The target is a heavy metal transporter from Bacillota, possibly a single domain of it: MKTYRCKMTGLDCAACASNLEHEIEKLDGVSDVSISFMTEKFAFSCEESQKEEVMKRIRKVVSKNEPDVEIEEV

The starting antibody Fv is: VH: EVQLVQSGAEVKKPGSSVKVSCKASGGSFSTAVNSWVRQAPGQGLEWMGAINPILGAINYAQKFQGRVTITADESTSTAYMELSSLRSEDTAVYYCARLERGEDGLQYWGQGTLVTVSS VL: NFMLTQPHSVSESPGKTVTISCTRSSGNIERYFVQWYQQRPGSAPTTVIYEDNERPSGVPDRFSGSIDSSSNSASLTISGLKTEDEADYYCQSFDLSDDHLIFGGGTKLTVL

Backbone model:
């Protein structure tokens, strides 16, 4: 398990961030999800070998739930 | 280079309020989180709260909830921290500090403002 | 929120190495980046380590940071101690879940 940190911009409220956090947590192989509305940060943990597939699924959840949100890997 | 310049030292009576200013220069004010940290004489650093001016997001440490108000004026690149119902234990140096976008640490600090609360 | 516990003071002779610990009370310390600040008397704090182990420009390479997941702690190590290193040192972490900055209690380093 490795922690990945991203920049997450385009959210417009803290409740929206919390809801998106919950939706991402439903994905298989993803844990320790945190979204900060105030600091525009996003963090999650997954197996390193699965990182690309997990990120693809995260981007899909984000585009469905919050189409104006952008994710930049750090 | 970013510089944070704070208002001068103040002497206040118990029960009153103080408002400390923090003017930023040399960088984009609105793209950073302005944070406030205090330090009582001989004590450690204590986070009070922060504001993201663009998002209008404000967060306060629980200890100060209800007594602290943090605001920002983008037109003057100035953040403010107001602490009300002052007590003698509020005697401290008050720092503003800047958390750049995407960072986890306070990269730039103001010079500090001594607030003395005495009868 | 969690607490970060540091020793109240440490001392060591010039030229030697000192390590200052910072133990997280709950949650995994490796989940959030740890910063270290140096504060000399009468001055504002300055960053000596960010993102666990990175040095800002101008900070000597004798300053280093590390994370020990087994003890749930971060460490600041200063080798080749100089009298100018005498200061207070604070660790700091960030809690993304509620946007809180958490400081350790601080460690007074004496160089004798």
């Amino acid at each position: 398990m490795k922690t990945y940190r991203c920049k997450m911009t385009g959210l417009d409220c803290a409740a929206c961030a919390s809801n998106l956090e919950h939706e991402i947590e439903k994905l298989d192989g993803v844990s320790d999800v945190s979204i900060s509305f105030m600091t525009e940060k996003f963090a999650f943990s997954c197996e390193e070998s699965q990182k690309e597939e997990v990120m693809k699924r995260i981007r899909k959840v984000v585009s469905k739930n919050e189409p104006d949100v952008e994710i930049e890997e750090v | 280079e970013v510089q944070l310049v704070q208002s001068g030292a103040e002497v206040k009576k118990p029960g009153s309020s103080v408002k400390v200013s923090c003017k930023a220069s040399g960088g984009s004010f609105s793209t950073a989180v302005n944070s406030w940290v205090r330090q009582a004489p001989g004590q450690g650093l204590e986070w009070m709260g922060a504001i993201n001016p663009i998002l209008g997001a404000i967060n306060y440490a629980q200890k100060f909830q209800g007594r602290v108000t943090i605001t920002a004026d983008e037109s003057t690149s100035t953040a403010y921290m107001e602490l009300s119902s002052l007590r003698s234990e509020d005697t401290a140096v008050y720092y503003c500090a800047r958390l750049e976008r995407g960072e986890d640490g306070l990269q730039y600090w103001g010079q500090g403002t001594l607030v003395t609360v005495s009868s | 929120n969690f607490m970060l516990t540091q020793p109240h003071s440490v001392s060591e002779s010039p030229g030697k190495t000192v390590t200052i610990s910072c133990t997280r009370s709950s949650g995994n310390i490796e989940r959030y980046f740890v910063q270290w600040y140096q504060q000399r008397p009468g001055s504002a704090p300055t960053t000596v380590i960010y993102e666990d182990n990175e040095r800002p420009s101008g900070v000597p390479d004798r300053f280093s940071g590390s994370i020990d997941s087994s003890s749930n702690s971060a460490s600041l190590t200063i080798s080749g101690l100089k009298t100018e290193d005498e200061a207070d040192y604070y660790c700091q972490s960030f809690d993304l879940s509620d946007d809180h900055l958490i400081f350790g209690g601080g460690t007074k380093l004496t160089v004798l």

The site centres on the target's Phe37–Met38–Thr39 loop and the strands beside it, which carry Arg5, Ser34, Ser36, Glu40 and Lys41. VH mainly meets the loop, while VL reaches from there to Arg5 and Asp32. Binder residues are marked VH or VL and numbered sequentially along each chain; unmarked residues are the target's. All structures and outcomes come from comparing computed interfaces, and none is measured. Each step is judged against the reference, the best design so far.

Step 1 pairs VH G102R with VL R31E, and owing to these swaps the predicted complex weakens. VL Arg31 forms a salt bridge with Asp32, which glutamate would probably repel, while VH Gly102 only grazes Lys7, Thr39 and Lys41. The variant has no reliable pose, and neither swap can be blamed alone.

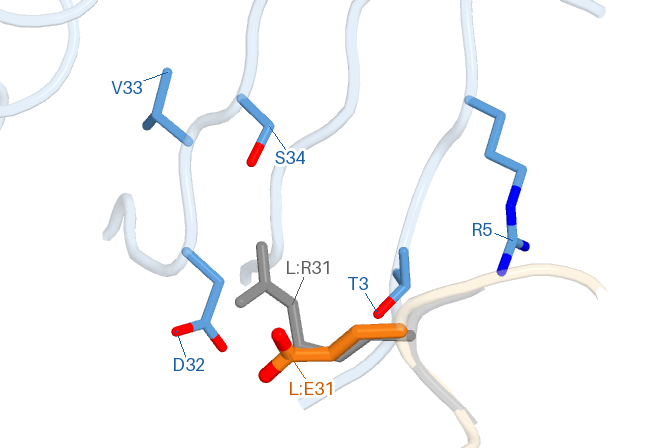
VL R31E is laid onto the earlier pose near Arg5, Asp32 and Ser34, with the old side chain gray, the new one orange and target residues blue. The close-ups each come from a single predicted structure, whose polar contacts are dashed; the description keeps to bonds found in a majority of the models.

In step 2, VL D99M yields a binder expected to grip less firmly than the reference. VL Asp99, in CDR-L3, hydrogen-bonds to Ser36 and rests against Met38. Methionine cannot be placed with confidence, but it is unlikely to replace that bond.

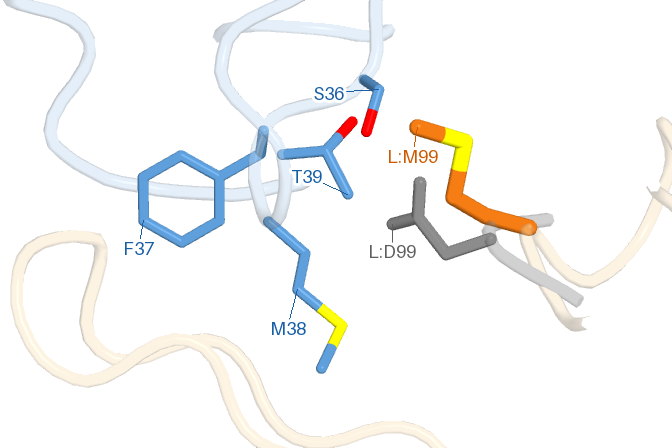
VL D99M is laid onto the earlier pose beside Ser36 and Met38.

Step 3 models VL L96R, which appears to impair binding. VL Leu96 lies against Ser34 and Lys41. Arginine would bring a positive charge near the lysine, a plausible cost, although the new geometry is uncertain.

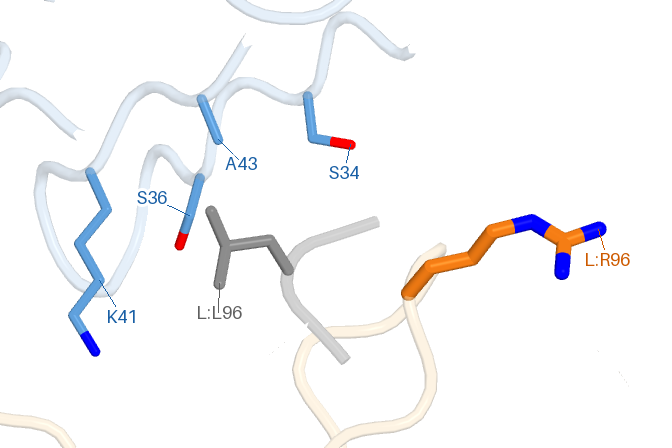
VL L96R is laid onto the earlier pose near Ser34 and Lys41.

In step 4, VH L55F likely makes a looser binder, according to the prediction. VH Leu55, in CDR-H2, fits against Phe37 and Glu40. An aromatic ring may be too bulky here, but there is no dependable pose to confirm it.

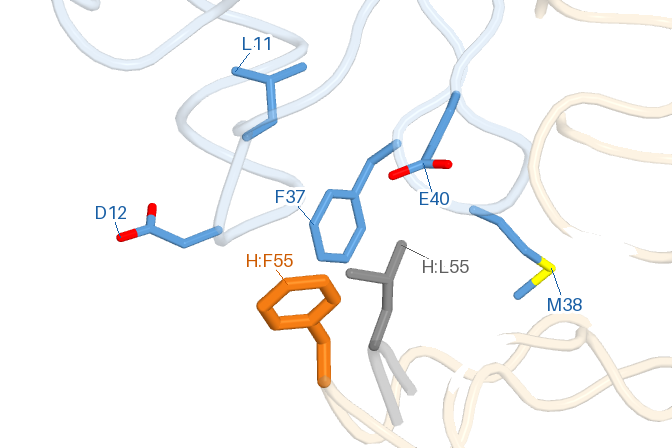
VH L55F is shown with Asp12, Phe37 and Glu40.

Owing to VL E30Y, the modelled complex weakens in step 5. VL Glu30, in CDR-L1, hydrogen-bonds to Arg5 through its backbone, as tyrosine also could. With the variant's placement unsettled, the contacts do not explain the loss.

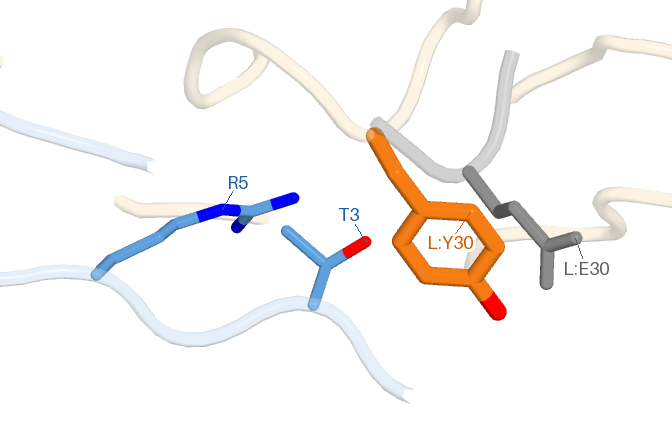
VL E30Y is shown with Thr3 and Arg5.

In step 6, VH N52L with VH E103V yields a binder predicted to grip about as firmly as the reference. VH Leu52 trades a hydrogen bond to the Met38 backbone for packing on that residue, and VH Val103 loses a backbone bond to Lys41. Among other shifts, VH Arg101 gains bonds to the Phe37 and Met38 backbones, so gains may offset losses. Neither swap is kept.

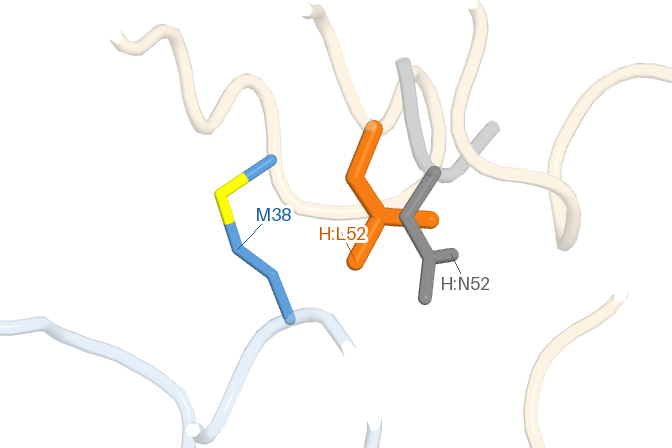
VH N52L is shown with Met38.

Step 7 models VH L55I, and it appears to impair binding. Isoleucine matches leucine in size but branches closer to the backbone. No trustworthy pose emerges, yet the result suggests that shape matters against Phe37 and Glu40.

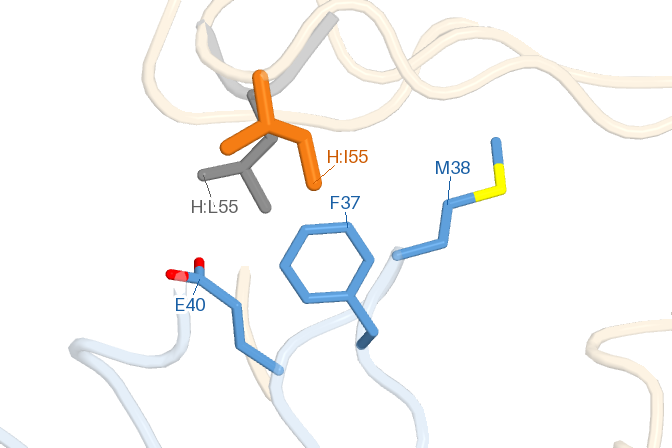
VH L55I is shown with Phe37, Met38 and Glu40.

In step 8, VL R31V is predicted to make a far tighter binder. Valine gives up the salt bridge to Asp32 and the hydrogen bonds to Arg5, Asp32 and Ser34, and simply rests against Asp32. Meanwhile VL Asn28 gains a hydrogen bond to Asp32, VL Tyr32 meets Lys41, and VH Ala50 meets Met38. The smaller side chain may let its neighbours settle closer, which can be worth more than an exposed salt bridge. This variant becomes the reference.

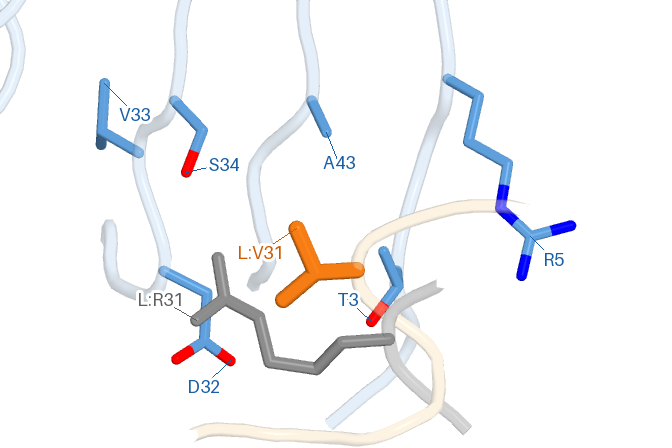
VL R31V is shown with Arg5, Asp32, Ser34 and Ala43.

With VL D99Y in step 9, the computed complex weakens. Tyrosine lies against Met38 and Thr39 but lacks the aspartate's hydrogen bonds to Ser36 and the Met38 backbone. VH Glu103 and VL Tyr32 also lose hold of Lys41, and VL Phe94 of Thr39. Packing seems a poor substitute for polar bonds here.

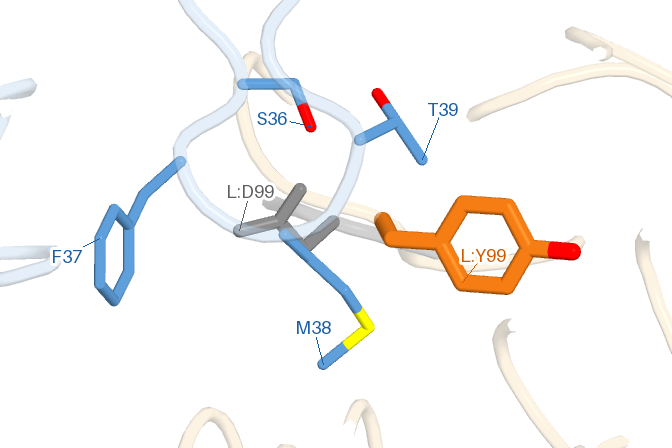
VL D99Y is shown with Ser36, Met38 and Thr39.

In step 10, VL V31D with VL L96N yields a binder expected to grip far less firmly. The first swap would put a negative charge beside Asp32, and the second removes leucine's packing against Ser34, Ser36 and Lys41. Either could hurt, but they come together and the pose is unreliable.

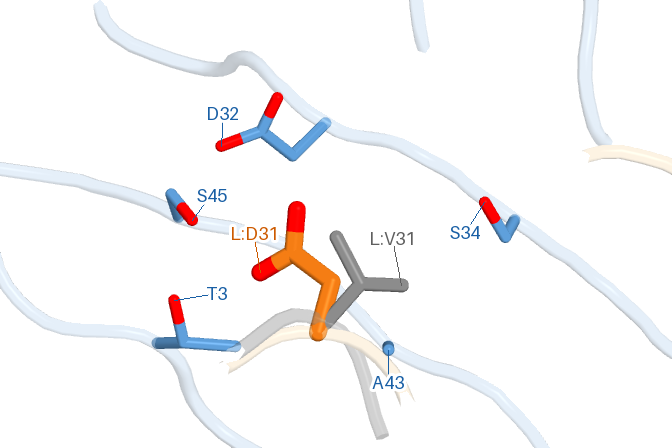
VL V31D is laid onto the earlier pose near Asp32, Ser34 and Ala43.

Step 11 models VH R101H, which appears to leave binding about the same. The salt bridge from CDR-H3 to Glu40 gives way to a glancing touch, while VL Asn28 and VL Glu30 pick up Thr3. The bridge seems dispensable, or else compensated. The reference keeps arginine.

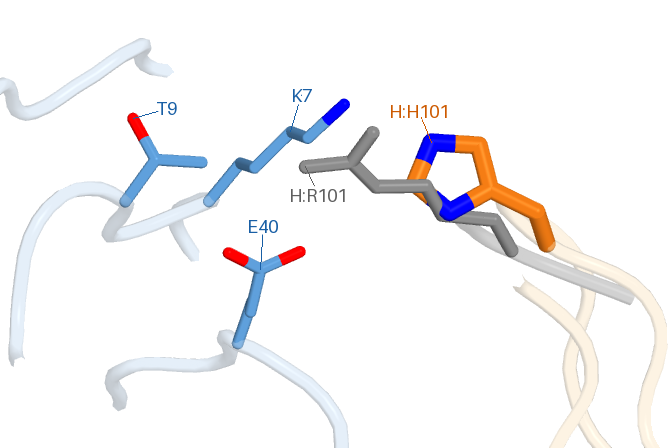
VH R101H is shown with Lys7 and Glu40.

In step 12, VL S97V is predicted to make a far looser binder. VL Ser97 hydrogen-bonds to Glu21 on a target helix, whereas valine has no hydroxyl and finds no lasting contact. VL Tyr32 and VL Leu96 both lose Lys41, suggesting that the disturbance spreads.

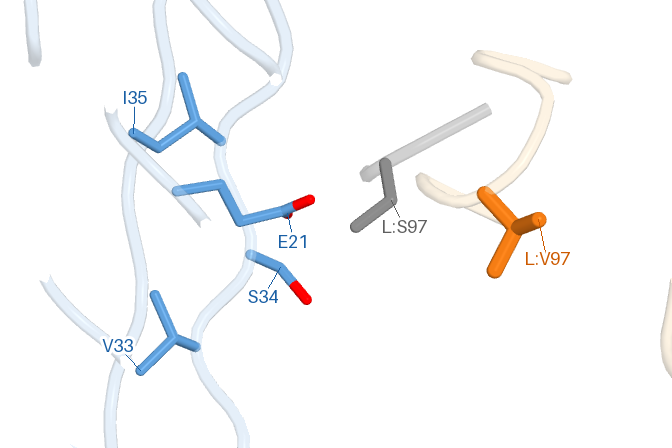
VL S97V is shown with Glu21, Ser34 and Ile35.

Step 13 combines VH V33I and VH G102K, and owing to the pair the predicted complex strengthens. In CDR-H1, the longer VH Ile33 keeps Met38 and also reaches Thr39. VH Lys102 has no stable partner, VH Glu103 loses its bond to Lys41, and VL Asn28 and VL Glu30 gain packing on Asp32 and Thr3 respectively. Isoleucine offers the more visible explanation, but its effect is not isolated. Both swaps carry forward.

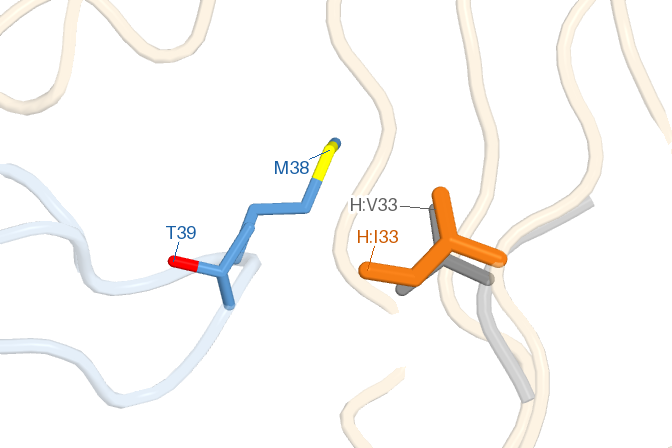
VH V33I is shown with Met38 and Thr39.

In step 14, VH L55F on this newer reference yields a much weaker predicted grip. Phenylalanine still meets Phe37 and Glu40, but VH Ile33 loses Thr39 and VH Ala57 loses Met38. The ring may hold its neighbours away from the loop.

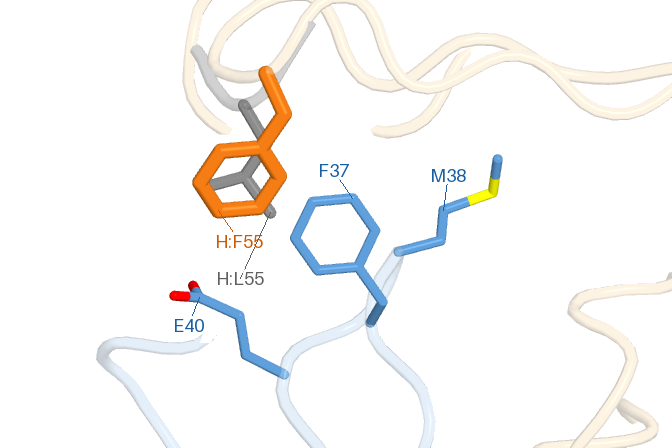
VH L55F is shown with Phe37, Met38 and Glu40.

Step 15 models VL F94Y, and it appears to enhance binding. The ring stays against Thr39, while VL Asp99 gains a hydrogen bond to the Phe37 backbone and VH Ala50 loses Met38. The added hydroxyl shows no bond to the target, so it may act indirectly by adjusting CDR-L3. The swap joins the reference.

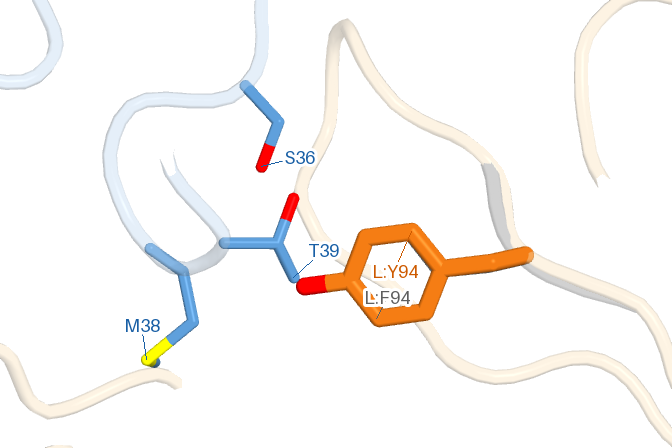
VL F94Y is shown with Ser36, Met38 and Thr39.

In step 16, VL S97G is expected to make a looser binder. Glycine only brushes Glu21, Ser34 and Ile35, and VL Leu96 again loses Lys41. Since a smaller and a larger replacement both fall short, the serine hydroxyl probably matters.

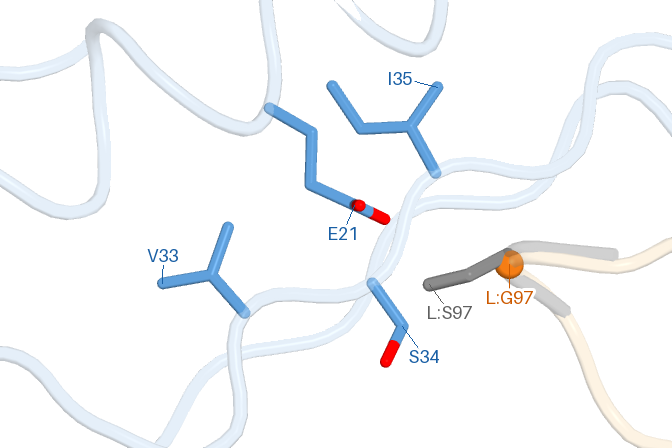
VL S97G is shown with Glu21, Ser34 and Ile35.

Owing to VL D99S, the modelled complex weakens sharply in step 17. VL Asp99 now bonds to Ser36 and the backbones of Phe37 and Met38. A short, neutral serine probably cannot span that network, though its position cannot be firmly predicted.

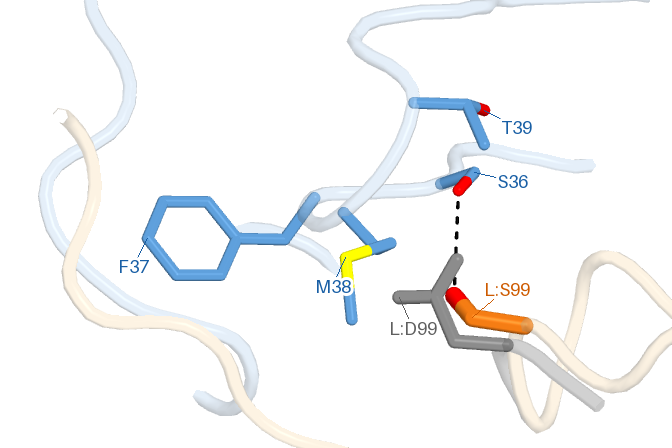
VL D99S is shown with Ser36, Phe37 and Met38.

In step 18, VH L55R with VH A57W yields a binder predicted to grip far less firmly. VH Leu55 and VH Ala57 both lie against Phe37, and meet Glu40 and Met38 respectively. Larger side chains may crowd the loop, but no clear pose results and the two effects cannot be separated.

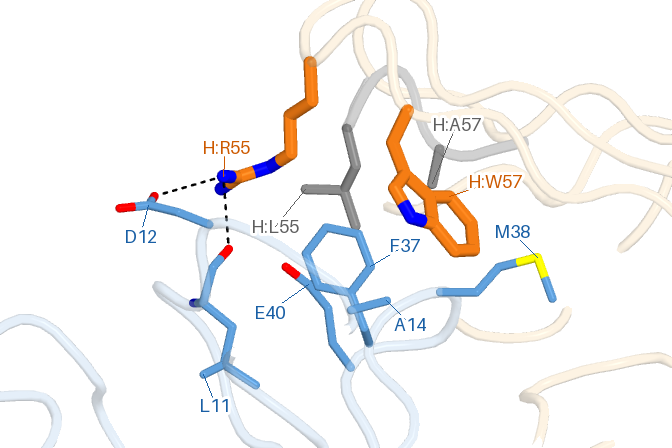
VH L55R and VH A57W are shown with Asp12, Phe37, Met38 and Glu40.

The best design overall comes from step 15 and carries VH V33I, VH G102K, VL R31V and VL F94Y. Its interface is modelled with confidence, and its predicted binding is far better than that of the start.

Its sequence is: VH: EVQLVQSGAEVKKPGSSVKVSCKASGGSFSTAINSWVRQAPGQGLEWMGAINPILGAINYAQKFQGRVTITADESTSTAYMELSSLRSEDTAVYYCARLERKEDGLQYWGQGTLVTVSS VL: NFMLTQPHSVSESPGKTVTISCTRSSGNIEVYFVQWYQQRPGSAPTTVIYEDNERPSGVPDRFSGSIDSSSNSASLTISGLKTEDEADYYCQSYDLSDDHLIFGGGTKLTVL

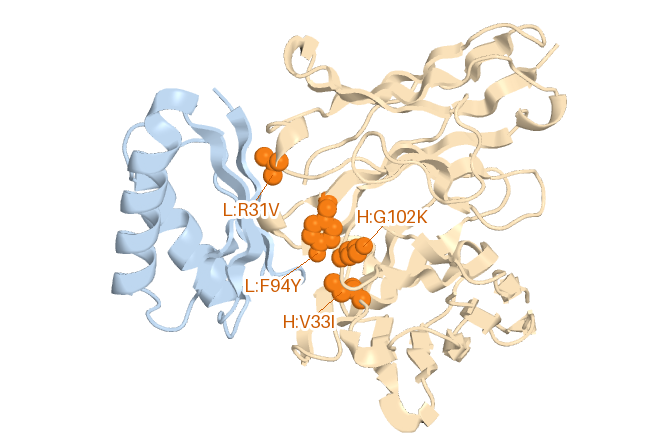
The whole final complex shows the target in pale blue and the binder in pale orange, with side chains that differ from the start as orange spheres.

Against this target, the predictions favor a close fit around the Phe37–Thr39 loop: isoleucine at VH 33, leucine at VH 55, a small alanine at VH 57 and tyrosine at VL 94, although the evidence for VH 33 and VH 57 comes only from paired swaps. They also favor polar anchors in CDR-L3, with VL Asp99 bonding to Ser36 and the loop backbone, and VL Ser97 to Glu21. Beside the strands they prefer nonpolar side chains: leucine at VL 96 and a compact valine at VL 31, which ends up against Ala43 while VL Asn28 bonds to Asp32. Arg5 is held by VL Glu30, VL Phe33 and a salt bridge from VL Asp52.

VH 101 tolerates histidine, and VH 52 and VH 103 tolerate a joint change to nonpolar residues. The predictions argue against added bulk or altered branching at VH 55, tyrosine at VL 30, arginine at VL 96, replacing either polar anchor and, less certainly, an acidic side chain at VL 31.